The target is PTS sugar transporter subunit IIA, a bacterial protein.

Target sequence: MLLSELLKADSIHLDLTSTDKQSLFQDALQRLHARGHVSEPATVLLDLEVRENIMSTGIGQGVAIPHAQSEGVPATHLSLWRPRKPVEFEAMDEQPVDLIFMILGPRGIGNEHVKILAKISRLLHGSEFRERLRRAASPAEILATIRDFEAR

Starting minibinder sequence: DDDDDELSVEEAFELFKELFEEFMEEVAEFAKRKGVPSPRDISDLIFDVRILYQVFTVIIAEIAKRNEKLKRRRKKKRR

Backbone model:
């Protein structure tokens, strides 16, 4: 499965105005709920917070990969969030985050999150990929960038 | 047909091993370079370690869930 096939244009959000981690999660989950990707946003928020409290998913260089398995998620969903201003995320390098890959899925043994994390990690390895995502003007340009880097 | 997209815990370990081998190849290539490593080179390696840690954490959580299910099944049989 290609990452560019999993991520859809309407799951790319470049206009988030949240200023901290908690408000970002709340805003994102409300948008995903409105689109039918999250059935119980309060439940998913708790599951994200539990995961985040183990160890921040802010992995450095402005990137976060928040993830959770939750009964409030009917099917695996990948979304990309780029806030208008970098958000404090308690990242491991103590820098704020402006690229957030949110991975949500139902509970189960078939660890789909590992597959998605592996695909994202191969792309995120290169700083060029991250900078292209930051400069992109639209969700369509984000998807074109992902397709370009997966073809390499 | 759709059940082919699910990963077993064993398959998740194989994916982790692939990522770890890719990282080890990067380290080996880095070690062959002449001169002093740049701050950027070091930062890129640390970033990759952080990703590997996130992947490993997910795998460990899945193993823990499977072991709890097995304990519950054994308790029901012994009852």
């Amino acid at each position: 499965m290609l990452l560019s096939e999993l991520l859809k244009a309407d799951s790319i959000h470049l206009d988030l105005t949240s200023t901290d981690k908690q408000s970002l999660f709340q805003d994102a989950l409300q948008r995903l709920h409105a689109r039918g990707h999250v059935s119980e946003p309060a439940t998913v928020l708790l599951d994200l917070e539990v995961r985040e409290n183990i160890m921040s998913t802010g992995i450095g260089q402005g990137v976060a990969i928040p993830h959770a398995q939750s009964e409030g998620v009917p099917a695996t969903h990948l979304s990309l969030w780029r806030p208008r201003k970098p958000v404090e995320f308690e990242a491991m390098d103590e820098q704020p985050v402006d690229l957030i890959f949110m991975i949500l899925g139902p509970r189960g043994i078939g660890n789909e999150h590992v597959k998605i994390l592996a695909k994202i990690s191969r792309l995120l390895h290169g700083s060029e990929f991250r900078e292209r995502l930051r400069r992109a003007a639209s969700p369509a340009e984000i998807l074109a960038t992902i397709r370009d880097f997966e073809a390499r | 047909d759709d059940d082919d997209d699910e990963l077993s815990v064993e398959e998740a370990f194989e994916l982790f091993k692939e990522l770890f081998e890719e990282f080890m190849e990067e380290v080996a290539e880095f070690a062959k370079r002449k001169g002093v490593p740049s701050p950027r080179d070091i930062s890129d390696l640390i970033f990759d370690v952080r990703i590997l840690y996130q992947v490993f954490t997910v795998i460990i959580a899945e193993i823990a869930k499977r072991n709890e299910k097995l304990k519950r099944r054994r308790k029901k049989k012994r009852r």

All structures and binding outcomes here are predictions from modeled target–binder complexes, not measurements.

## Candidate 1: I51T and T57N

Predicted binding after I51T and T57N is about unchanged, so the starting design stays. On the binder's second helix, Ile51 rests against target Ile59 and Ser121, while Thr57 only grazes target Arg51 and Met55. Threonine offers less nonpolar surface than isoleucine, but the candidate cannot be placed reliably enough to show any consequence.

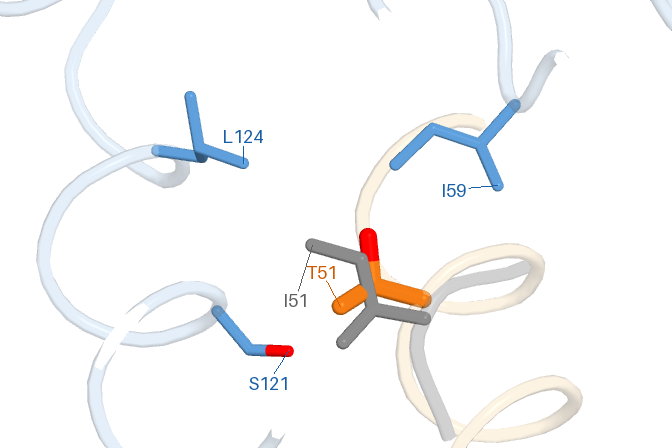
I51T near target Ile59, Ser121 and Leu124, with the old side chain gray, the new one orange and target residues blue. Throughout, dashed lines are the polar contacts of just the one model drawn; the text follows the consensus of the predictions, so the two can differ.

## Candidate 2: E18R, E22M, Y53F and I59A

According to the prediction, the variant with E18R, E22M, Y53F and I59A binds worse than the starting design. Glu18 and Glu22, on the binder's first helix, both form salt bridges with target Arg122. Neither replacement can do so, and arginine may be repelled. Binder Tyr53, against target Met55, and binder Ile59, skimming target Val114, also change, and the new pose is uncertain, so no single cause stands out.

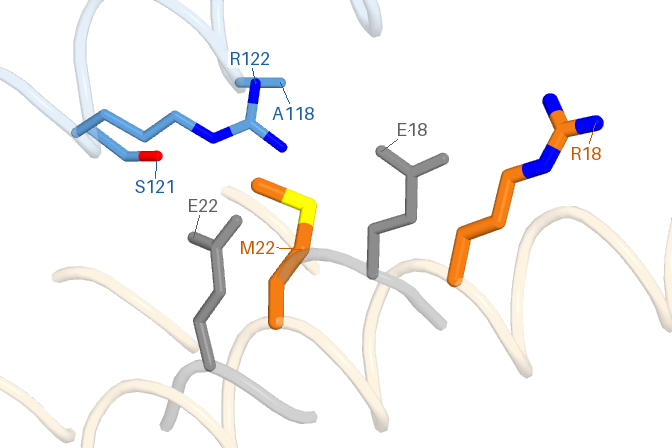
E22M and E18R, laid onto the earlier design's pose, near target Ala118, Ser121 and Arg122.

## Candidate 3: D5M, E18R, F47E and K65S

With D5M, E18R, F47E and K65S in place, the binder is expected to underperform the starting design. Binder Phe47 lies against target Ile59, Gly60, Gln61, Val63 and Leu124, a largely nonpolar patch that probably suits glutamate poorly. The swaps also remove Glu18's salt bridge and the lysine that hydrogen-bonds to target Gln69, while binder Asp5 has no lasting contact to lose. No dependable pose emerges.

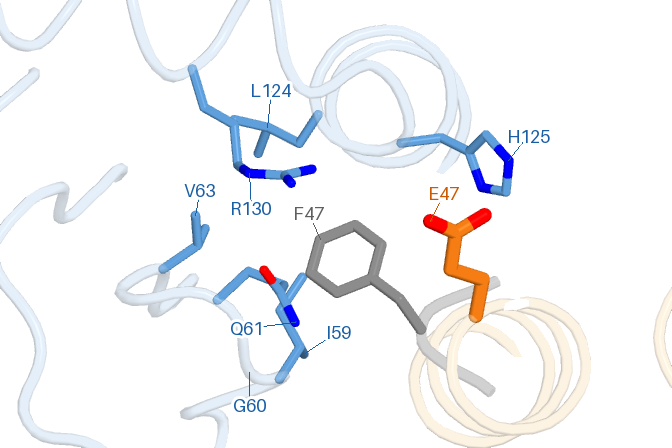
F47E among target Ile59, Gly60, Gln61, Val63, Leu124, His125 and Arg130.

## Candidate 4: E18Q and L19S

The variant with E18Q and L19S is modeled as a worse binder than the starting design. Glutamine lacks the charge that pairs with target Arg122, and serine is probably too small to replace binder Leu19 against target Ala118 and Arg122. Either loss could matter, though the new contacts are unresolved.

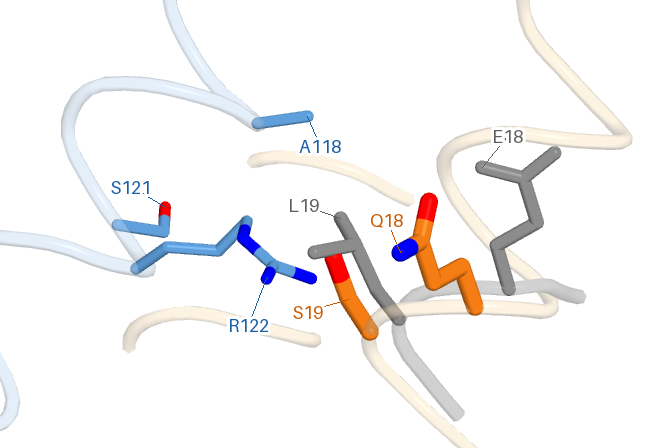
L19S and E18Q beside target Ala118, Ser121 and Arg122.

## Candidate 5: L15W and F47Q

L15W and F47Q undermine the predicted interaction. Binder Leu15 sits against Val114 and Lys115 on a target helix, where tryptophan may be too bulky. Glutamine at 47 trades the aromatic ring for a polar group. The model gives no trustworthy placement, and the starting design remains the best design so far.

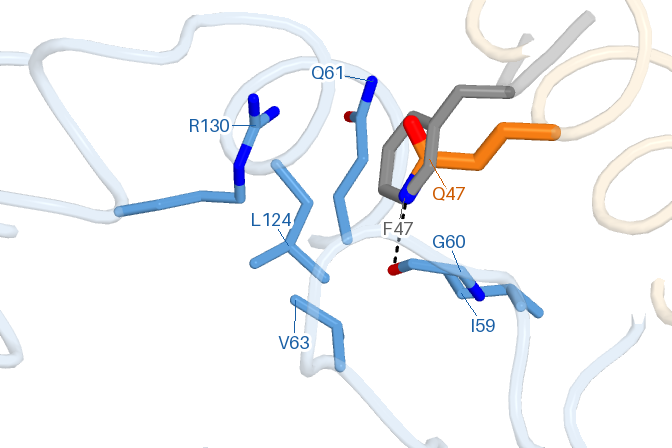
F47Q among target Ile59, Gly60, Gln61, Val63, Leu124 and Arg130.

## Candidate 6: E6Q, S8K, D48E and K69R

With E6Q, S8K, D48E and K69R, the binder is predicted to hold the target more tightly, and it becomes the best design so far. Lys8 reaches target Asn111, whereas Ser8 had no steady partner. Glu48 keeps the hydrogen bond and packing that Asp48 had with target His125. Binder positions 6 and 69 make no persistent contact before or after. Lysine's longer reach may help, but the swaps are not tested separately.

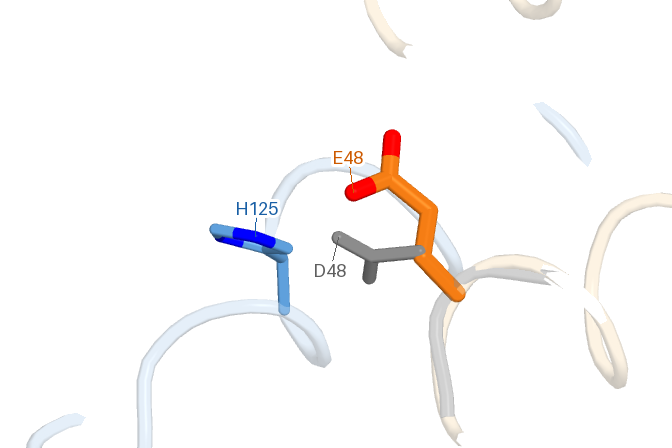
D48E beside target His125.

## Candidate 7: L19Y

Predicted binding after L19Y is reduced relative to candidate 6. This lone swap replaces the binder leucine lying against target Ala118 and Arg122, and leaves the pose uncertain. Together with the earlier serine variant, it suggests that the site favors a medium-sized aliphatic side chain.

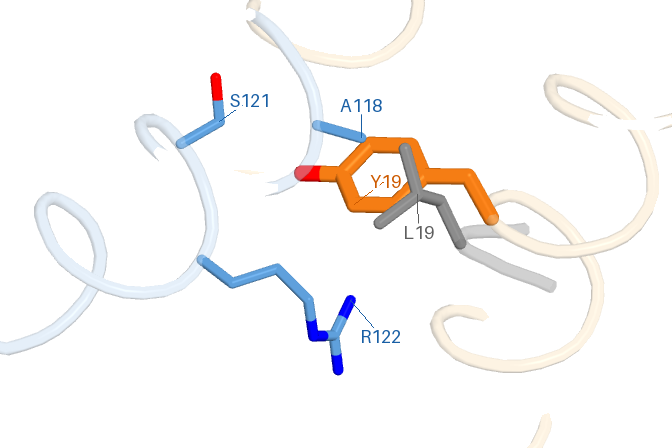
L19Y near target Ala118, Ser121 and Arg122.

## Candidate 8: E11D, R40M, Q54D and E62K

According to the prediction, the variant with E11D, R40M, Q54D and E62K binds far worse than candidate 6. Binder Gln54 hydrogen-bonds to target Arg51 and the Ser56 backbone while nestling against target Thr57, Ile59 and Ile65. A short, charged aspartate may be costly to bury there.

The other swaps also alter polar contacts: binder Glu11 with target Asn111 and Lys115, Arg40 with target Ser127, and Glu62 with target Gln69. The new arrangement is too uncertain to separate their effects.

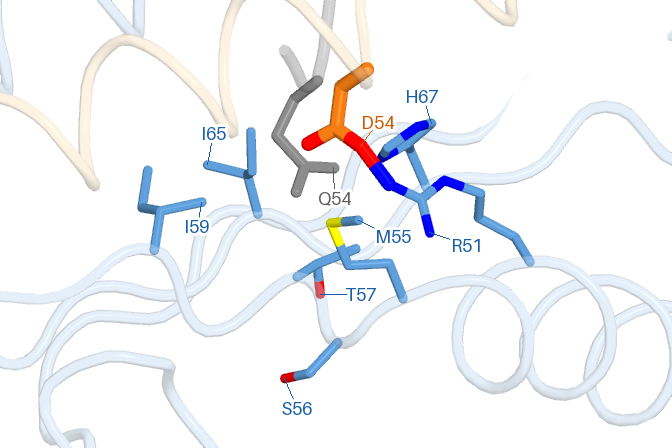
Q54D among target Arg51, Met55, Ser56, Thr57, Ile59, Ile65 and His67.

## Candidate 9: E62K

With E62K alone in place, the binder is expected to outperform candidate 6 and becomes the best design so far. Glu62 hydrogen-bonded to target Gln69 and touched Gly110. Lys62 instead lies along target Ile109 and hydrogen-bonds to Asn111 and the backbone of Ile109 and Gly110. Its amine can donate to backbone carbonyls, which plausibly suits this loop.

Nearby contacts shift too, with binder Leu15 gaining target Ala118 and binder Ala12 losing target Val114. A swap from an unfavorable combination can evidently help on its own.

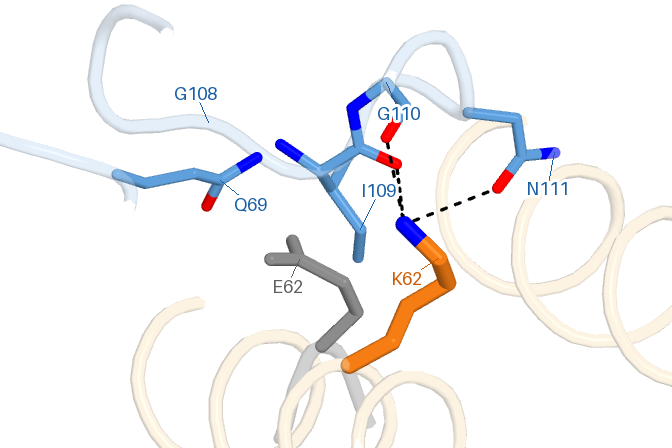
E62K near target Gln69, Gly108, Ile109, Gly110 and Asn111.

## Candidate 10: L15M and R50T

The variant with L15M and R50T is modeled as a worse binder than candidate 9. Met15 keeps target Val114 and Lys115 but trades Ala118 for Asn111. The shorter Thr50 still touches target Ile59 and Met92 but misses Asp93, whose charge complemented arginine. Binder Phe47 also loses target Val63 and Arg130, so the cost may extend beyond the swapped positions.

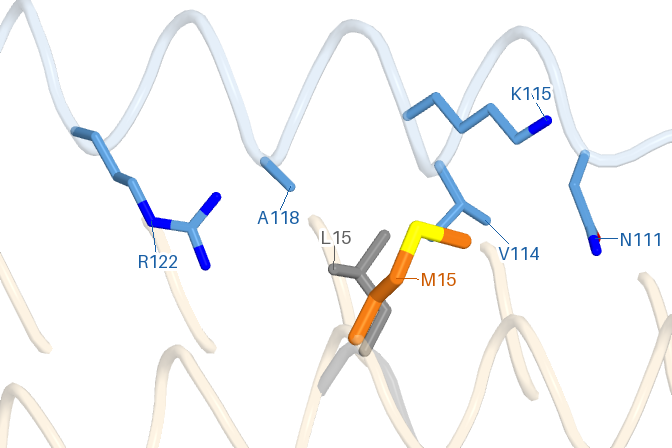
L15M near target Asn111, Val114, Lys115, Ala118 and Arg122.

## Candidate 11: K62F

K62F undermines the predicted interaction compared with candidate 9. Phenylalanine covers target Ile109, Gly110 and Asn111 but cannot make lysine's hydrogen bonds. Added packing elsewhere, on target Val114 and Leu117, does not appear to compensate. This supports the idea that binder position 62 benefits from a hydrogen-bond donor.

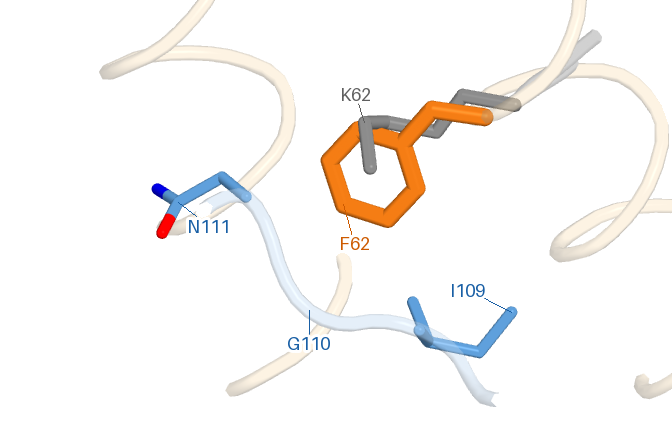
K62F against target Ile109, Gly110 and Asn111.

## Candidate 12: Y53M and V55M

With Y53M and V55M, the binder is predicted to bind more tightly than candidate 9, making this the best design so far. Binder Val55 only brushed target Val114 and Leu117, whereas the longer methionine settles against Leu117 and Ala118, probably filling spare room. Met53 keeps tyrosine's contact with target Met55 but gives up Met92. Binder Arg50 also regains a hydrogen bond to the target Ile59 backbone. The gain belongs to the pair of swaps.

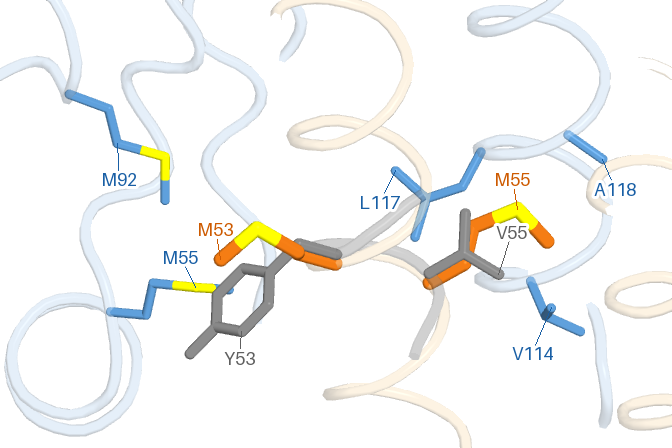
V55M and Y53M near target Met55, Met92, Val114, Leu117 and Ala118.

## Candidate 13: I51L and R66E

Predicted binding after I51L and R66E is reduced relative to candidate 12. Leu51 keeps target Ile59 and Ser121 and adds Leu124, so its contacts do not explain the decline. Glu66 hardly reaches target Ile109, which Arg66 leaned on, and binder Arg69 loses that residue too. A looser hold on this loop is a possible cause.

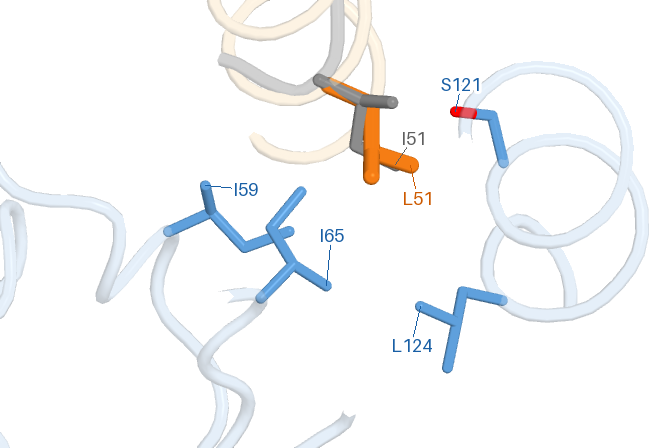
I51L among target Ile59, Ile65, Ser121 and Leu124.

## Candidate 14: R66D and R69T

According to the prediction, the variant with R66D and R69T binds far worse than candidate 12. Both binder arginines rest on target Ile109, and neither short replacement keeps a stable target contact. Binder Lys8 lets go of Ile109 as well. Long side chains seem useful here, perhaps because their hydrocarbon stems cover the isoleucine, though lost positive charge could also matter.

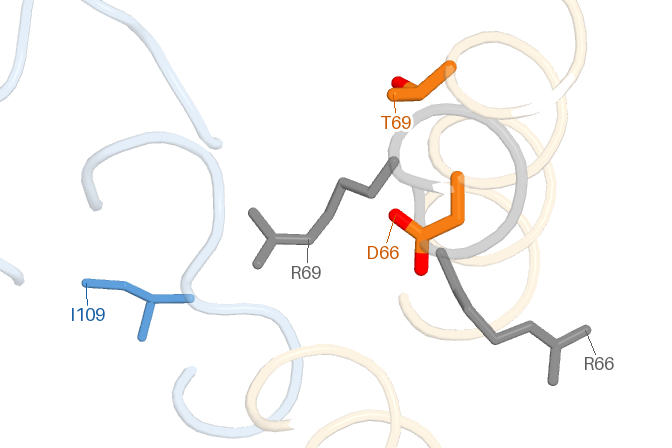
R66D and R69T near target Ile109.

## Candidate 15: E11G and M55R

With E11G and M55R in place, the binder is expected to fall far short of candidate 12. Glycine removes the side chain that hydrogen-bonds to target Asn111 and may destabilize the binder's first helix. Arginine brings a charge to where methionine meets the nonpolar target residues Leu117 and Ala118. Both explanations are tentative without a reliable pose.

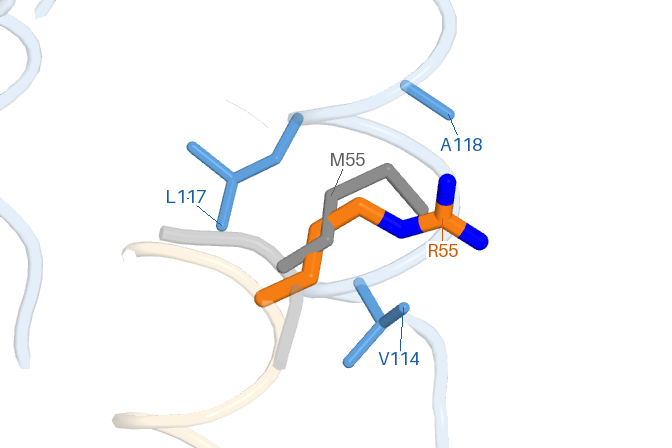
M55R near target Val114, Leu117 and Ala118.

## Candidate 16: E22P and F47I

The variant with E22P and F47I is modeled as a far worse binder than candidate 12. Pro22 loses the salt bridge to target Arg122 and may distort the first helix, where Glu18's bridge also disappears. Ile47 keeps target Ile59, Gly60 and Gln61 and picks up His125, but loses Val63, Leu124 and Arg130. Even a nonpolar substitute seems unable to span the same patch as phenylalanine.

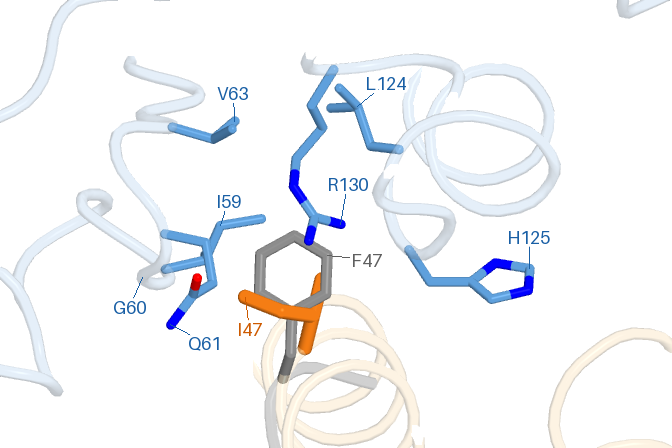
F47I among target Ile59, Gly60, Gln61, Val63, Leu124, His125 and Arg130.

## Candidate 17: Q54L and K65L

Q54L and K65L reinforce the predicted interaction compared with candidate 12, and both are kept. Leu54 gives up glutamine's hydrogen bonds and its contact with target His67, but stays against target Thr57, Ile59 and Ile65. Binder Thr57 now hydrogen-bonds to target Arg51. Leu65 keeps lysine's contact with target Gly108 and adds Ile109, which binder Arg66 releases. Nonpolar packing may outweigh the lost bonds at 54, consistent with the aspartate variant, though neither swap is isolated.

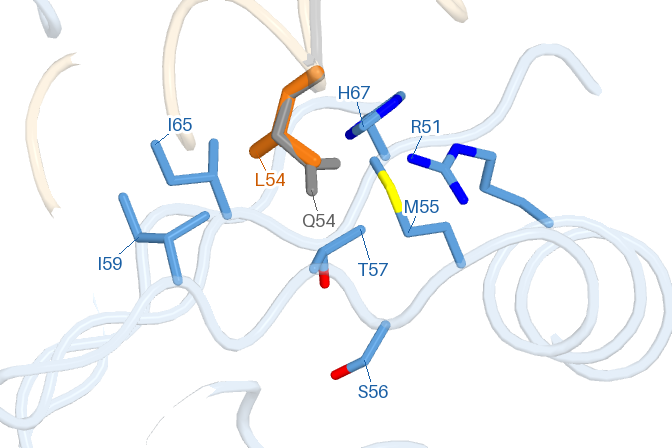
Q54L among target Arg51, Met55, Ser56, Thr57, Ile59, Ile65 and His67.

## What the predictions favor

Candidate 17 is the best design overall, with a confidently modeled interface and far better predicted binding than the start. It carries E6Q, S8K, D48E, Y53M, Q54L, V55M, E62K, K65L and K69R.

Final sequence: DDDDDQLKVEEAFELFKELFEEFMEEVAEFAKRKGVPSPRDISDLIFEVRILMLMFTVIIAKIALRNERLKRRRKKKRR

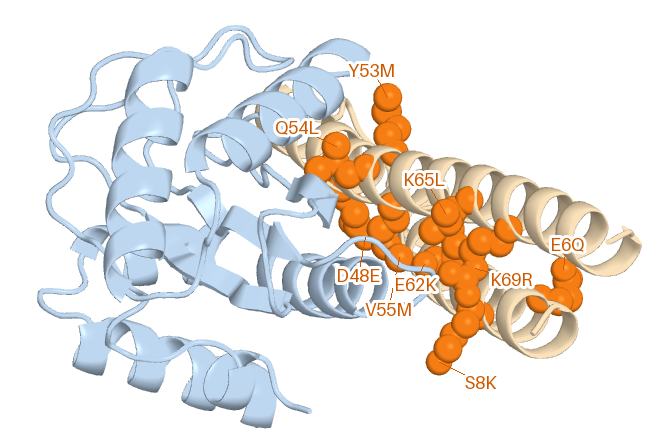
The final complex, with the target pale blue, the binder pale orange and side chains that differ from the start as orange spheres.

The predictions favor a nonpolar center on the binder's second helix. Phe47 spans the patch around target Ile59, Val63 and Leu124, with Ile51 alongside. Leu54 meets target Ile59 and Ile65, and methionine at 55 reaches target Leu117 and Ala118. On the first helix, leucines at 15 and 19 fit the target helix running from Val114 to Arg122.

Around that center, the favored designs keep Glu18 and Glu22 facing target Arg122, Glu11 at target Asn111, and Arg50 at target Ile59 and Met92. The target loop from Gly108 to Asn111 suits a hydrogen-bonding lysine at binder position 62, with Lys8, Leu65 and Arg69 covering Ile109.

The predictions argue against charges at binder positions 47, 54 and 55, a smaller side chain at 47, bulky aromatics at 15 and 19, and phenylalanine at 62. They also disfavor losing the acids at 18 and 22, shortening the arginines at 66 and 69, and putting glycine or proline in the first helix. Only the conclusions for positions 19 and 62 have support from single swaps, while the rest are inferred from combinations.